User: The target is an RNase III domain-containing protein from an unclassified Pseudogymnoascus: MEGQSDVERTIKYHFTNPQLLAEAFEAAGVSELHKGGNKRLALVGDALIRLAILDGWFPSGASTEEGSNLVSNQASNNALKDVVERDNLVKFVVKNPCEKGRPQRTTLASTTEAIVGAVWYDCGKDFGTIQNVVDNLHISQ

The starting design is a 92-residue minibinder: NKQEEWYKYKIAFLKIEFEAAKEAYEKVKKALKEKKKESDGDDDDEDEIDELEDELEGLGGRTKGARLLIRFFSKELKKYRKEQEKKEKEAQ

Folding the sequences together gives this model.
């Protein structure tokens, strides 16, 4: 896909199956093969991002309220949208042809989640790799 | 040992996430049913219904994602324990 090297540089990960990365940038209704677009990858990526944030939080001994607030703040749609905007990746999102203008905030947030989900399947489901990608996306601070 | 504790920690955390998302899902599902029952097709009601349906979809996805990773890490834990048993037998 166009922008593959930009994404790989940002997350410091090289895809062996670039079709996974291409799927991650698809909005719903774009492809006949993936009618929901990147939703399946985003579903997995959401769970991975939340786990990565809490994996960093747990050893600190902070309260469960602090852990919950951390996840709500760092994995919010707004925070995840900021990831693709900050790294100039919005232009690579493939929109439904019927949509005009910039992709919606939820579509951009799903793109961040789907990138993480794509890495999961491409790397052979190694959580250490996911932690590195989440760090390189500056999701967990 | 630390590797087994790491798997147990991930699974335990994912189960907490699963139950929290499932509980929230049921609460939003109930709220959606009640809003649809009291709605007369008002434009403001339709917007609230759309928001609740979007939230329900997101919670459903979160529930499924947590379950998928619980299954994955549970299988990894079983494999790890099997390899440790094999090593113990070879050390005898």

Where do they meet?

Reply: On a mostly helical target surface, where hydrophobic Leu48, Leu51, Leu54, Phe58, Trp120 and Phe127 lie alongside charged Lys39, Arg50 and Asp55. The structures are modelled, and every binding effect is a prediction, not a measurement.

The binder's first helix contributes Tyr9, Lys10, Phe13 and Glu17. Its second supplies Glu57, Arg62, Lys64, Leu69, Phe72 and Phe73.

User: Is G61V harmful or helpful to the complex?

Reply: Very harmful, by prediction. Binder Gly61 only grazes target Leu43, and the mutant has no reliably modelled placement. A branched side chain may crowd this spot, though the original contact explains little.

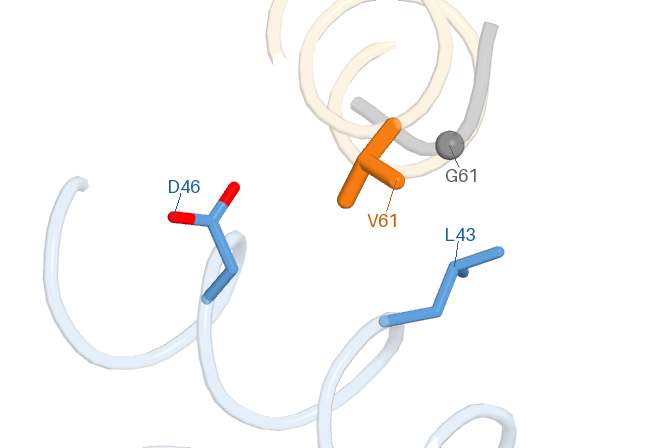
G61V near target Leu43 and Asp46, with the old side chain gray, the new one orange and target residues blue. Dashes in these pictures mark polar contacts in a single prediction; the text counts only contacts that most of the models share.

User: Does Y9E+K10E compromise binding relative to the best design so far?

Reply: Yes, predicted binding suffers badly. Binder Tyr9 hydrogen-bonds to the backbone of target Leu54 and rests against Asp55 and Phe58. Binder Lys10 lies against target Leu51 and Phe127 and forms a salt bridge with Asp55. The mutant cannot be placed confidently, perhaps because Asp55 repels the glutamates.

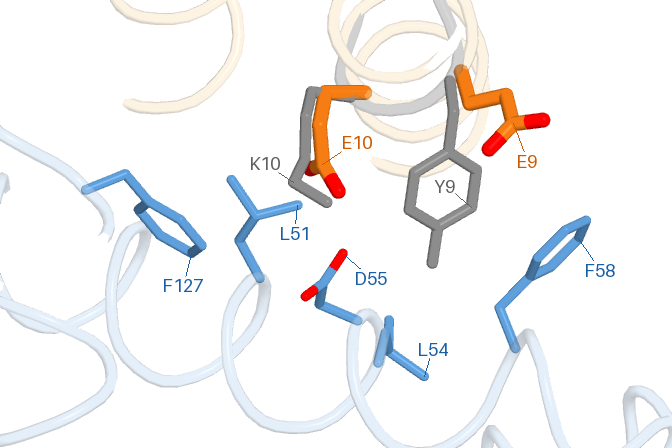
Y9E+K10E overlaid on the earlier pose, with target Leu51, Leu54, Asp55, Phe58 and Phe127.

User: What happens to binding when the binder carries K10E+L68E?

Reply: It is expected to deteriorate sharply, with no dependable arrangement emerging. The charge beside target Asp55 is again reversed, while binder Leu68, which skims target Val44 and Tyr121, becomes acidic. Either mutation could be responsible.

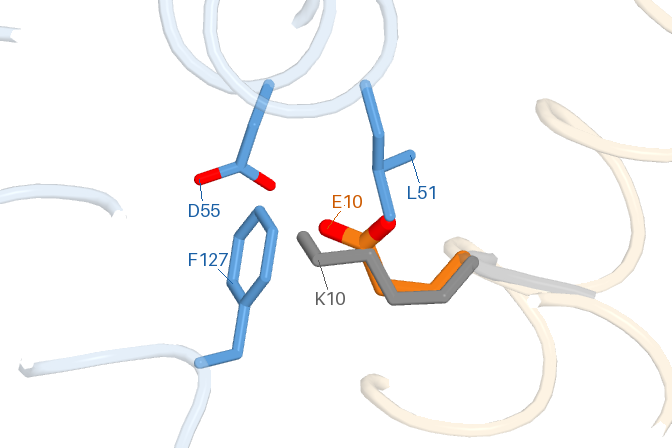
K10E overlaid on the earlier pose, with target Leu51, Asp55 and Phe127.

User: What does K10F+R62N do to affinity?

Reply: It greatly reduces predicted affinity. Phenylalanine cannot keep binder Lys10's salt bridge, and asparagine shortens binder Arg62, which leans on target Arg50 despite their like charges. Without a trustworthy model of the mutant complex, the cause stays unclear.

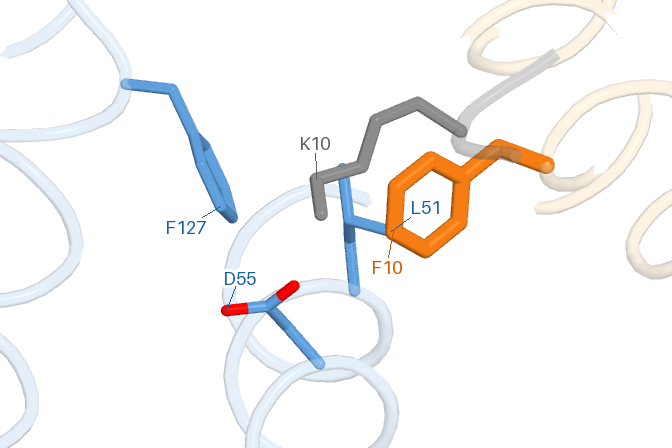
K10F beside target Leu51, Asp55 and Phe127.

User: Would K64E strengthen the binder's grip?

Reply: No, the modelled grip is far weaker, and the binder's position becomes uncertain. Binder Lys64 lies against target Leu43. Glutamate offers less hydrocarbon and the opposite charge, either of which might matter, but that contact hardly explains so large a loss.

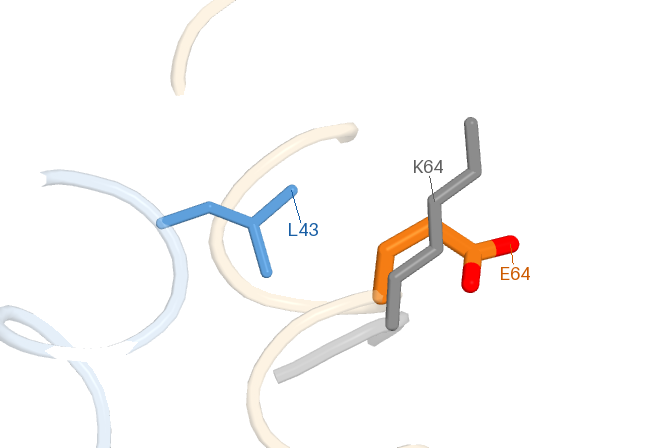
K64E beside target Leu43.

User: How would you characterise the impact of E17R+F72W on the bound state?

Reply: It is predicted to be strongly destabilised. Binder Glu17 pairs with target Arg50 and touches Leu54, while binder Phe72 sits against target Trp120 and Lys125. The new contacts are unresolved, but arginine may repel Arg50 and tryptophan may be too bulky.

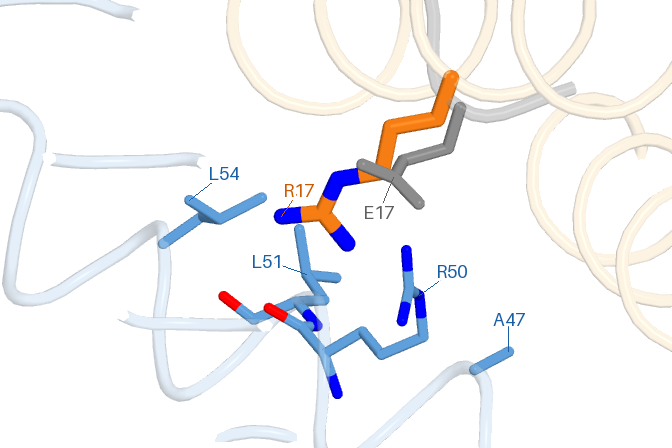
E17R overlaid on the earlier pose, with target Ala47, Arg50, Leu51 and Leu54.

User: Does E57D+K64F help or harm the complex?

Reply: It harms the computed complex considerably, leaving no convincing fit. Binder Glu57 forms a salt bridge with target Lys39, which the shorter aspartate may struggle to reach. A rigid ring also replaces the flexible lysine beside target Leu43.

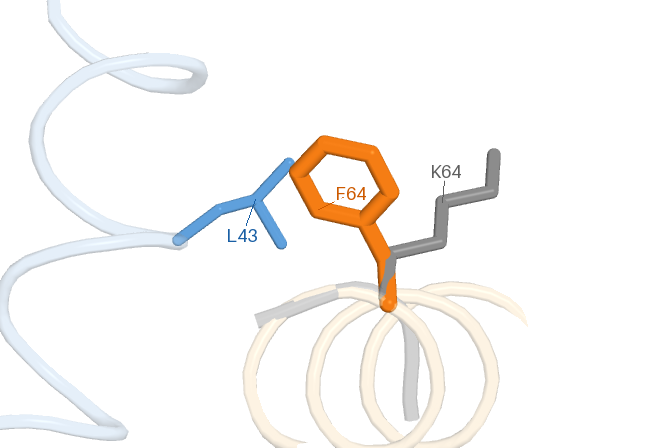
K64F beside target Leu43.

User: Does Y9F+K64W compromise binding?

Reply: Yes, severely, according to the prediction. Phenylalanine lacks binder Tyr9's hydroxyl, the likely hydrogen-bond donor to target Leu54, and tryptophan adds bulk by target Leu43. The mutant's placement is unreliable, and neither effect is isolated.

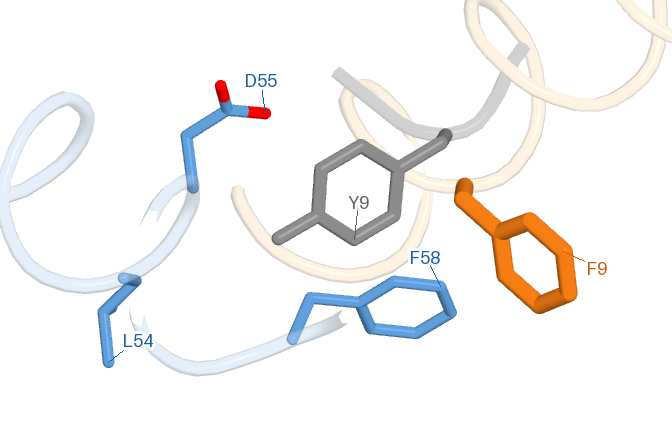
Y9F beside target Leu54, Asp55 and Phe58.

User: What happens to binding with Y9W+F73P?

Reply: Predicted binding deteriorates greatly, and no clear bound geometry remains. Binder Phe73 normally covers target Leu51 and Phe127. Proline removes that ring and may distort the second helix, although the larger residue at binder position 9 could contribute too.

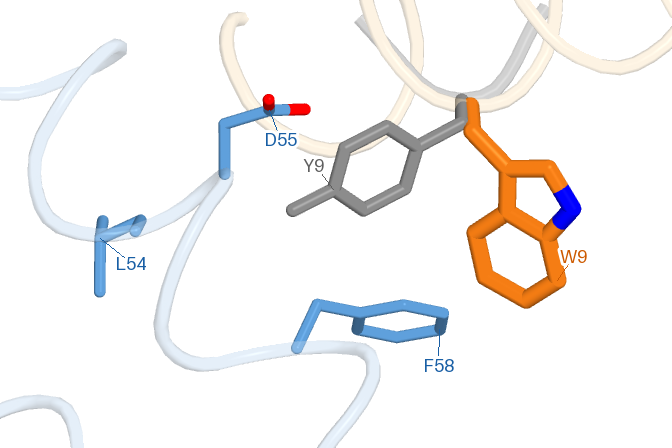
Y9W overlaid on the earlier pose, with target Leu54, Asp55 and Phe58.

User: What does K10L+L14R do to affinity?

Reply: It lowers the expected affinity steeply. Leucine gives up binder Lys10's charge, and binder Leu14, which just brushes target Leu51, becomes arginine. Charge beside that hydrophobic patch may be costly, but the modelled complex is too uncertain to tell.

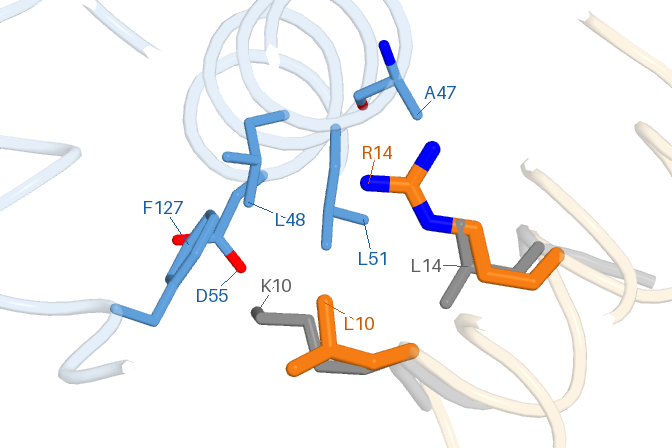
K10L+L14R overlaid on the earlier pose, with target Ala47, Leu48, Leu51, Asp55 and Phe127.

User: Would Y9W+K10H tighten the grip?

Reply: No, it weakens the predicted grip. Binder Trp9 keeps contact with target Phe58 but loses the Leu54 hydrogen bond and Asp55 packing. Binder His10 still meets target Leu51 and Phe127, with a hydrogen bond to Asp55 replacing the salt bridge. Binder Glu17 also loses its bridge to target Arg50, so several losses may add up.

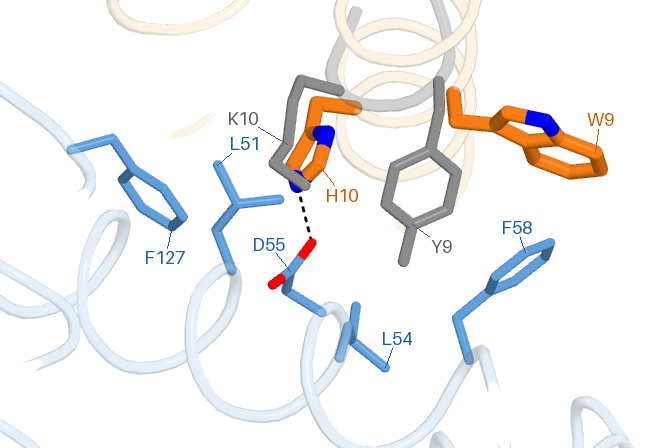
Y9W+K10H among target Leu51, Leu54, Asp55, Phe58 and Phe127.

User: How does K10I+E17Q affect the bound state?

Reply: The modelled state is heavily destabilised, with no credible placement. These neutral side chains cannot form the salt bridges to target Asp55 and Arg50, and presumably offer too little packing in return.

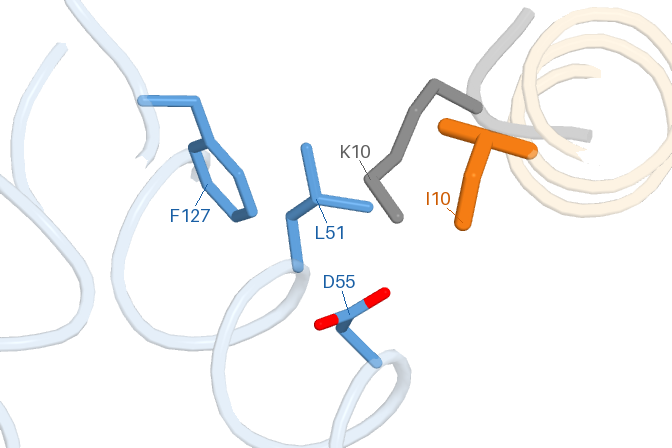
K10I beside target Leu51, Asp55 and Phe127.

User: Is K10Y harmful or helpful?

Reply: Helpful, by prediction, and this mutant replaces the start as the best design so far. Binder Tyr10 keeps the contacts with target Leu51 and Phe127 but gives up the Asp55 salt bridge, and binder Tyr9 stops resting on Asp55.

A ring may cover that hydrophobic patch better than lysine does. The earlier phenylalanine came with R62N, so it cannot show whether tyrosine's hydroxyl matters.

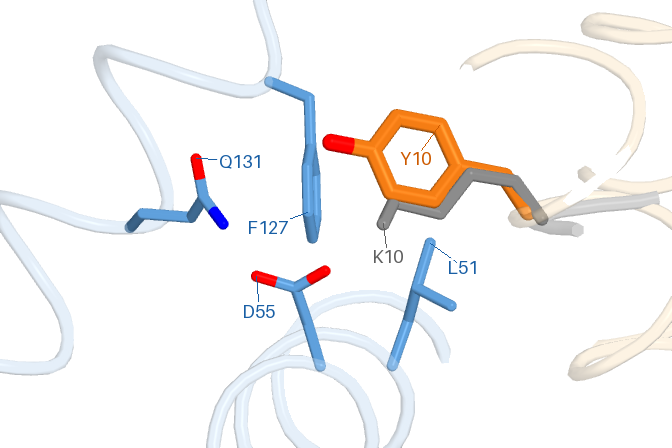
K10Y beside target Leu51, Asp55, Phe127 and Gln131.

User: Does adding F72Y+F73I compromise binding relative to that design?

Reply: Yes, computed binding is far poorer, so only K10Y carries forward. Binder position 72 gains a hydroxyl near target Trp120 and Lys125, while position 73 loses its ring against target Leu51 and Phe127. Either might spoil a close fit, though the new contacts cannot be assigned.

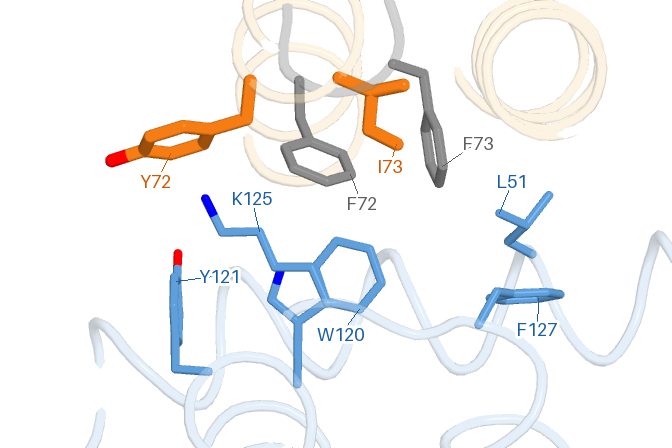
F72Y+F73I among target Leu51, Trp120, Tyr121, Lys125 and Phe127.

User: What happens when the binder carries Y9R+D54E?

Reply: Binding is predicted to improve greatly, and both mutations join K10Y. Binder Arg9 lies against target Phe58, as the tyrosine does, while binder position 54 makes no lasting target contact before or after.

The contacts don't explain the gain. Arginine may complement nearby target Asp55, and glutamate generally favors helices more than aspartate does, but neither mutation can take sole credit.

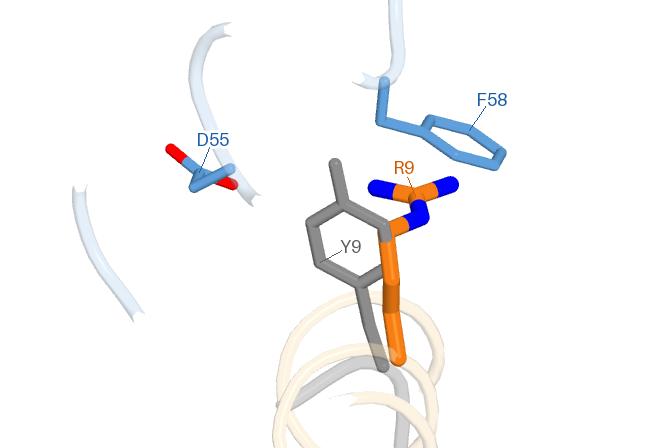
Y9R beside target Asp55 and Phe58.

User: What does F13L+E17L do to affinity?

Reply: It raises predicted affinity, and both mutations are kept. In the best design so far, binder Phe13 touches target Leu51, Leu54, Trp57 and Phe58; its leucine replacement meets Leu51, Leu54 and Asp55. Binder Leu17 trades the salt bridge with target Arg50 for packing against it, and retains contact with Leu54.

Meanwhile, binder Arg9 gains a salt bridge to target Asp55, and binder Tyr10 loses a contact it has picked up with that aspartate. Hydrophobic packing and the new bridge may together outweigh the losses.

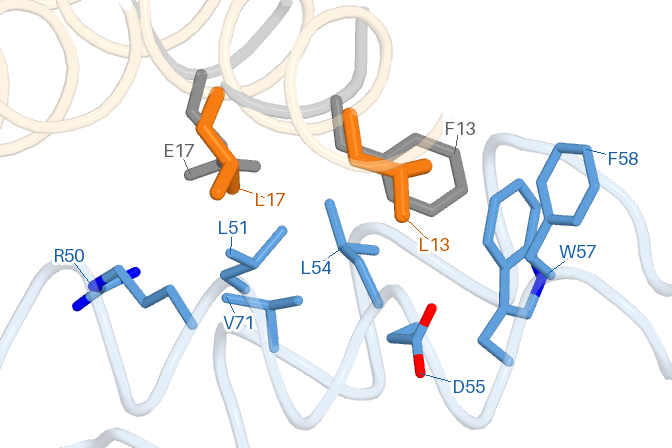
F13L+E17L among target Arg50, Leu51, Leu54, Asp55, Trp57, Phe58 and Val71.

User: Which design is best overall?

Reply: The one carrying Y9R+K10Y+F13L+E17L+D54E, which has a confidently modelled interface and far better predicted binding than the start: NKQEEWYKRYIALLKILFEAAKEAYEKVKKALKEKKKESDGDDDDEDEIDELEEELEGLGGRTKGARLLIRFFSKELKKYRKEQEKKEKEAQ

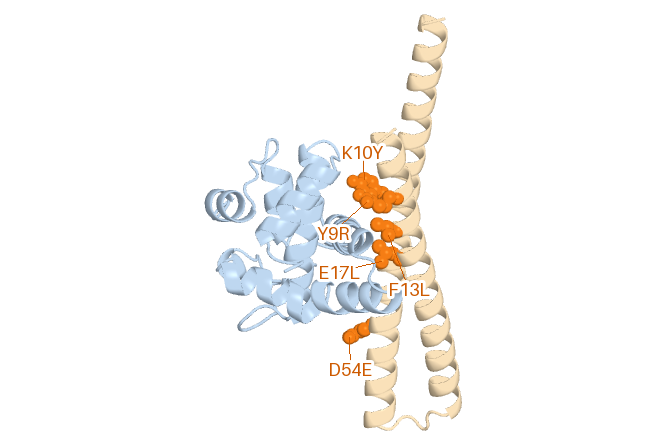
The whole final complex, with the target pale blue, the binder pale orange and side chains that differ from the start as orange spheres.

User: What does this target want from a binder?

Reply: The predictions favor a hydrophobic face supported by salt bridges. On the binder's first helix, that means arginine at 9 for target Asp55 and Phe58, tyrosine at 10 for target Leu51 and Phe127, and leucines at 13, 14 and 17 across target Leu51 and Leu54.

On the second helix, they favor keeping Leu69 against target Ala47, Leu48 and Trp120, phenylalanines at 72 and 73 against target Trp120 and Phe127 respectively, and binder Glu57 paired with target Lys39. Binder Glu54 accompanies a gain without steady contact.

They argue against valine at binder position 61 and glutamate at 64, each damaging alone. Acidic residues at 9 and 10, arginine at 14 or 17, and replacements at 72 and 73 also look unfavorable, though that evidence comes only from paired mutations.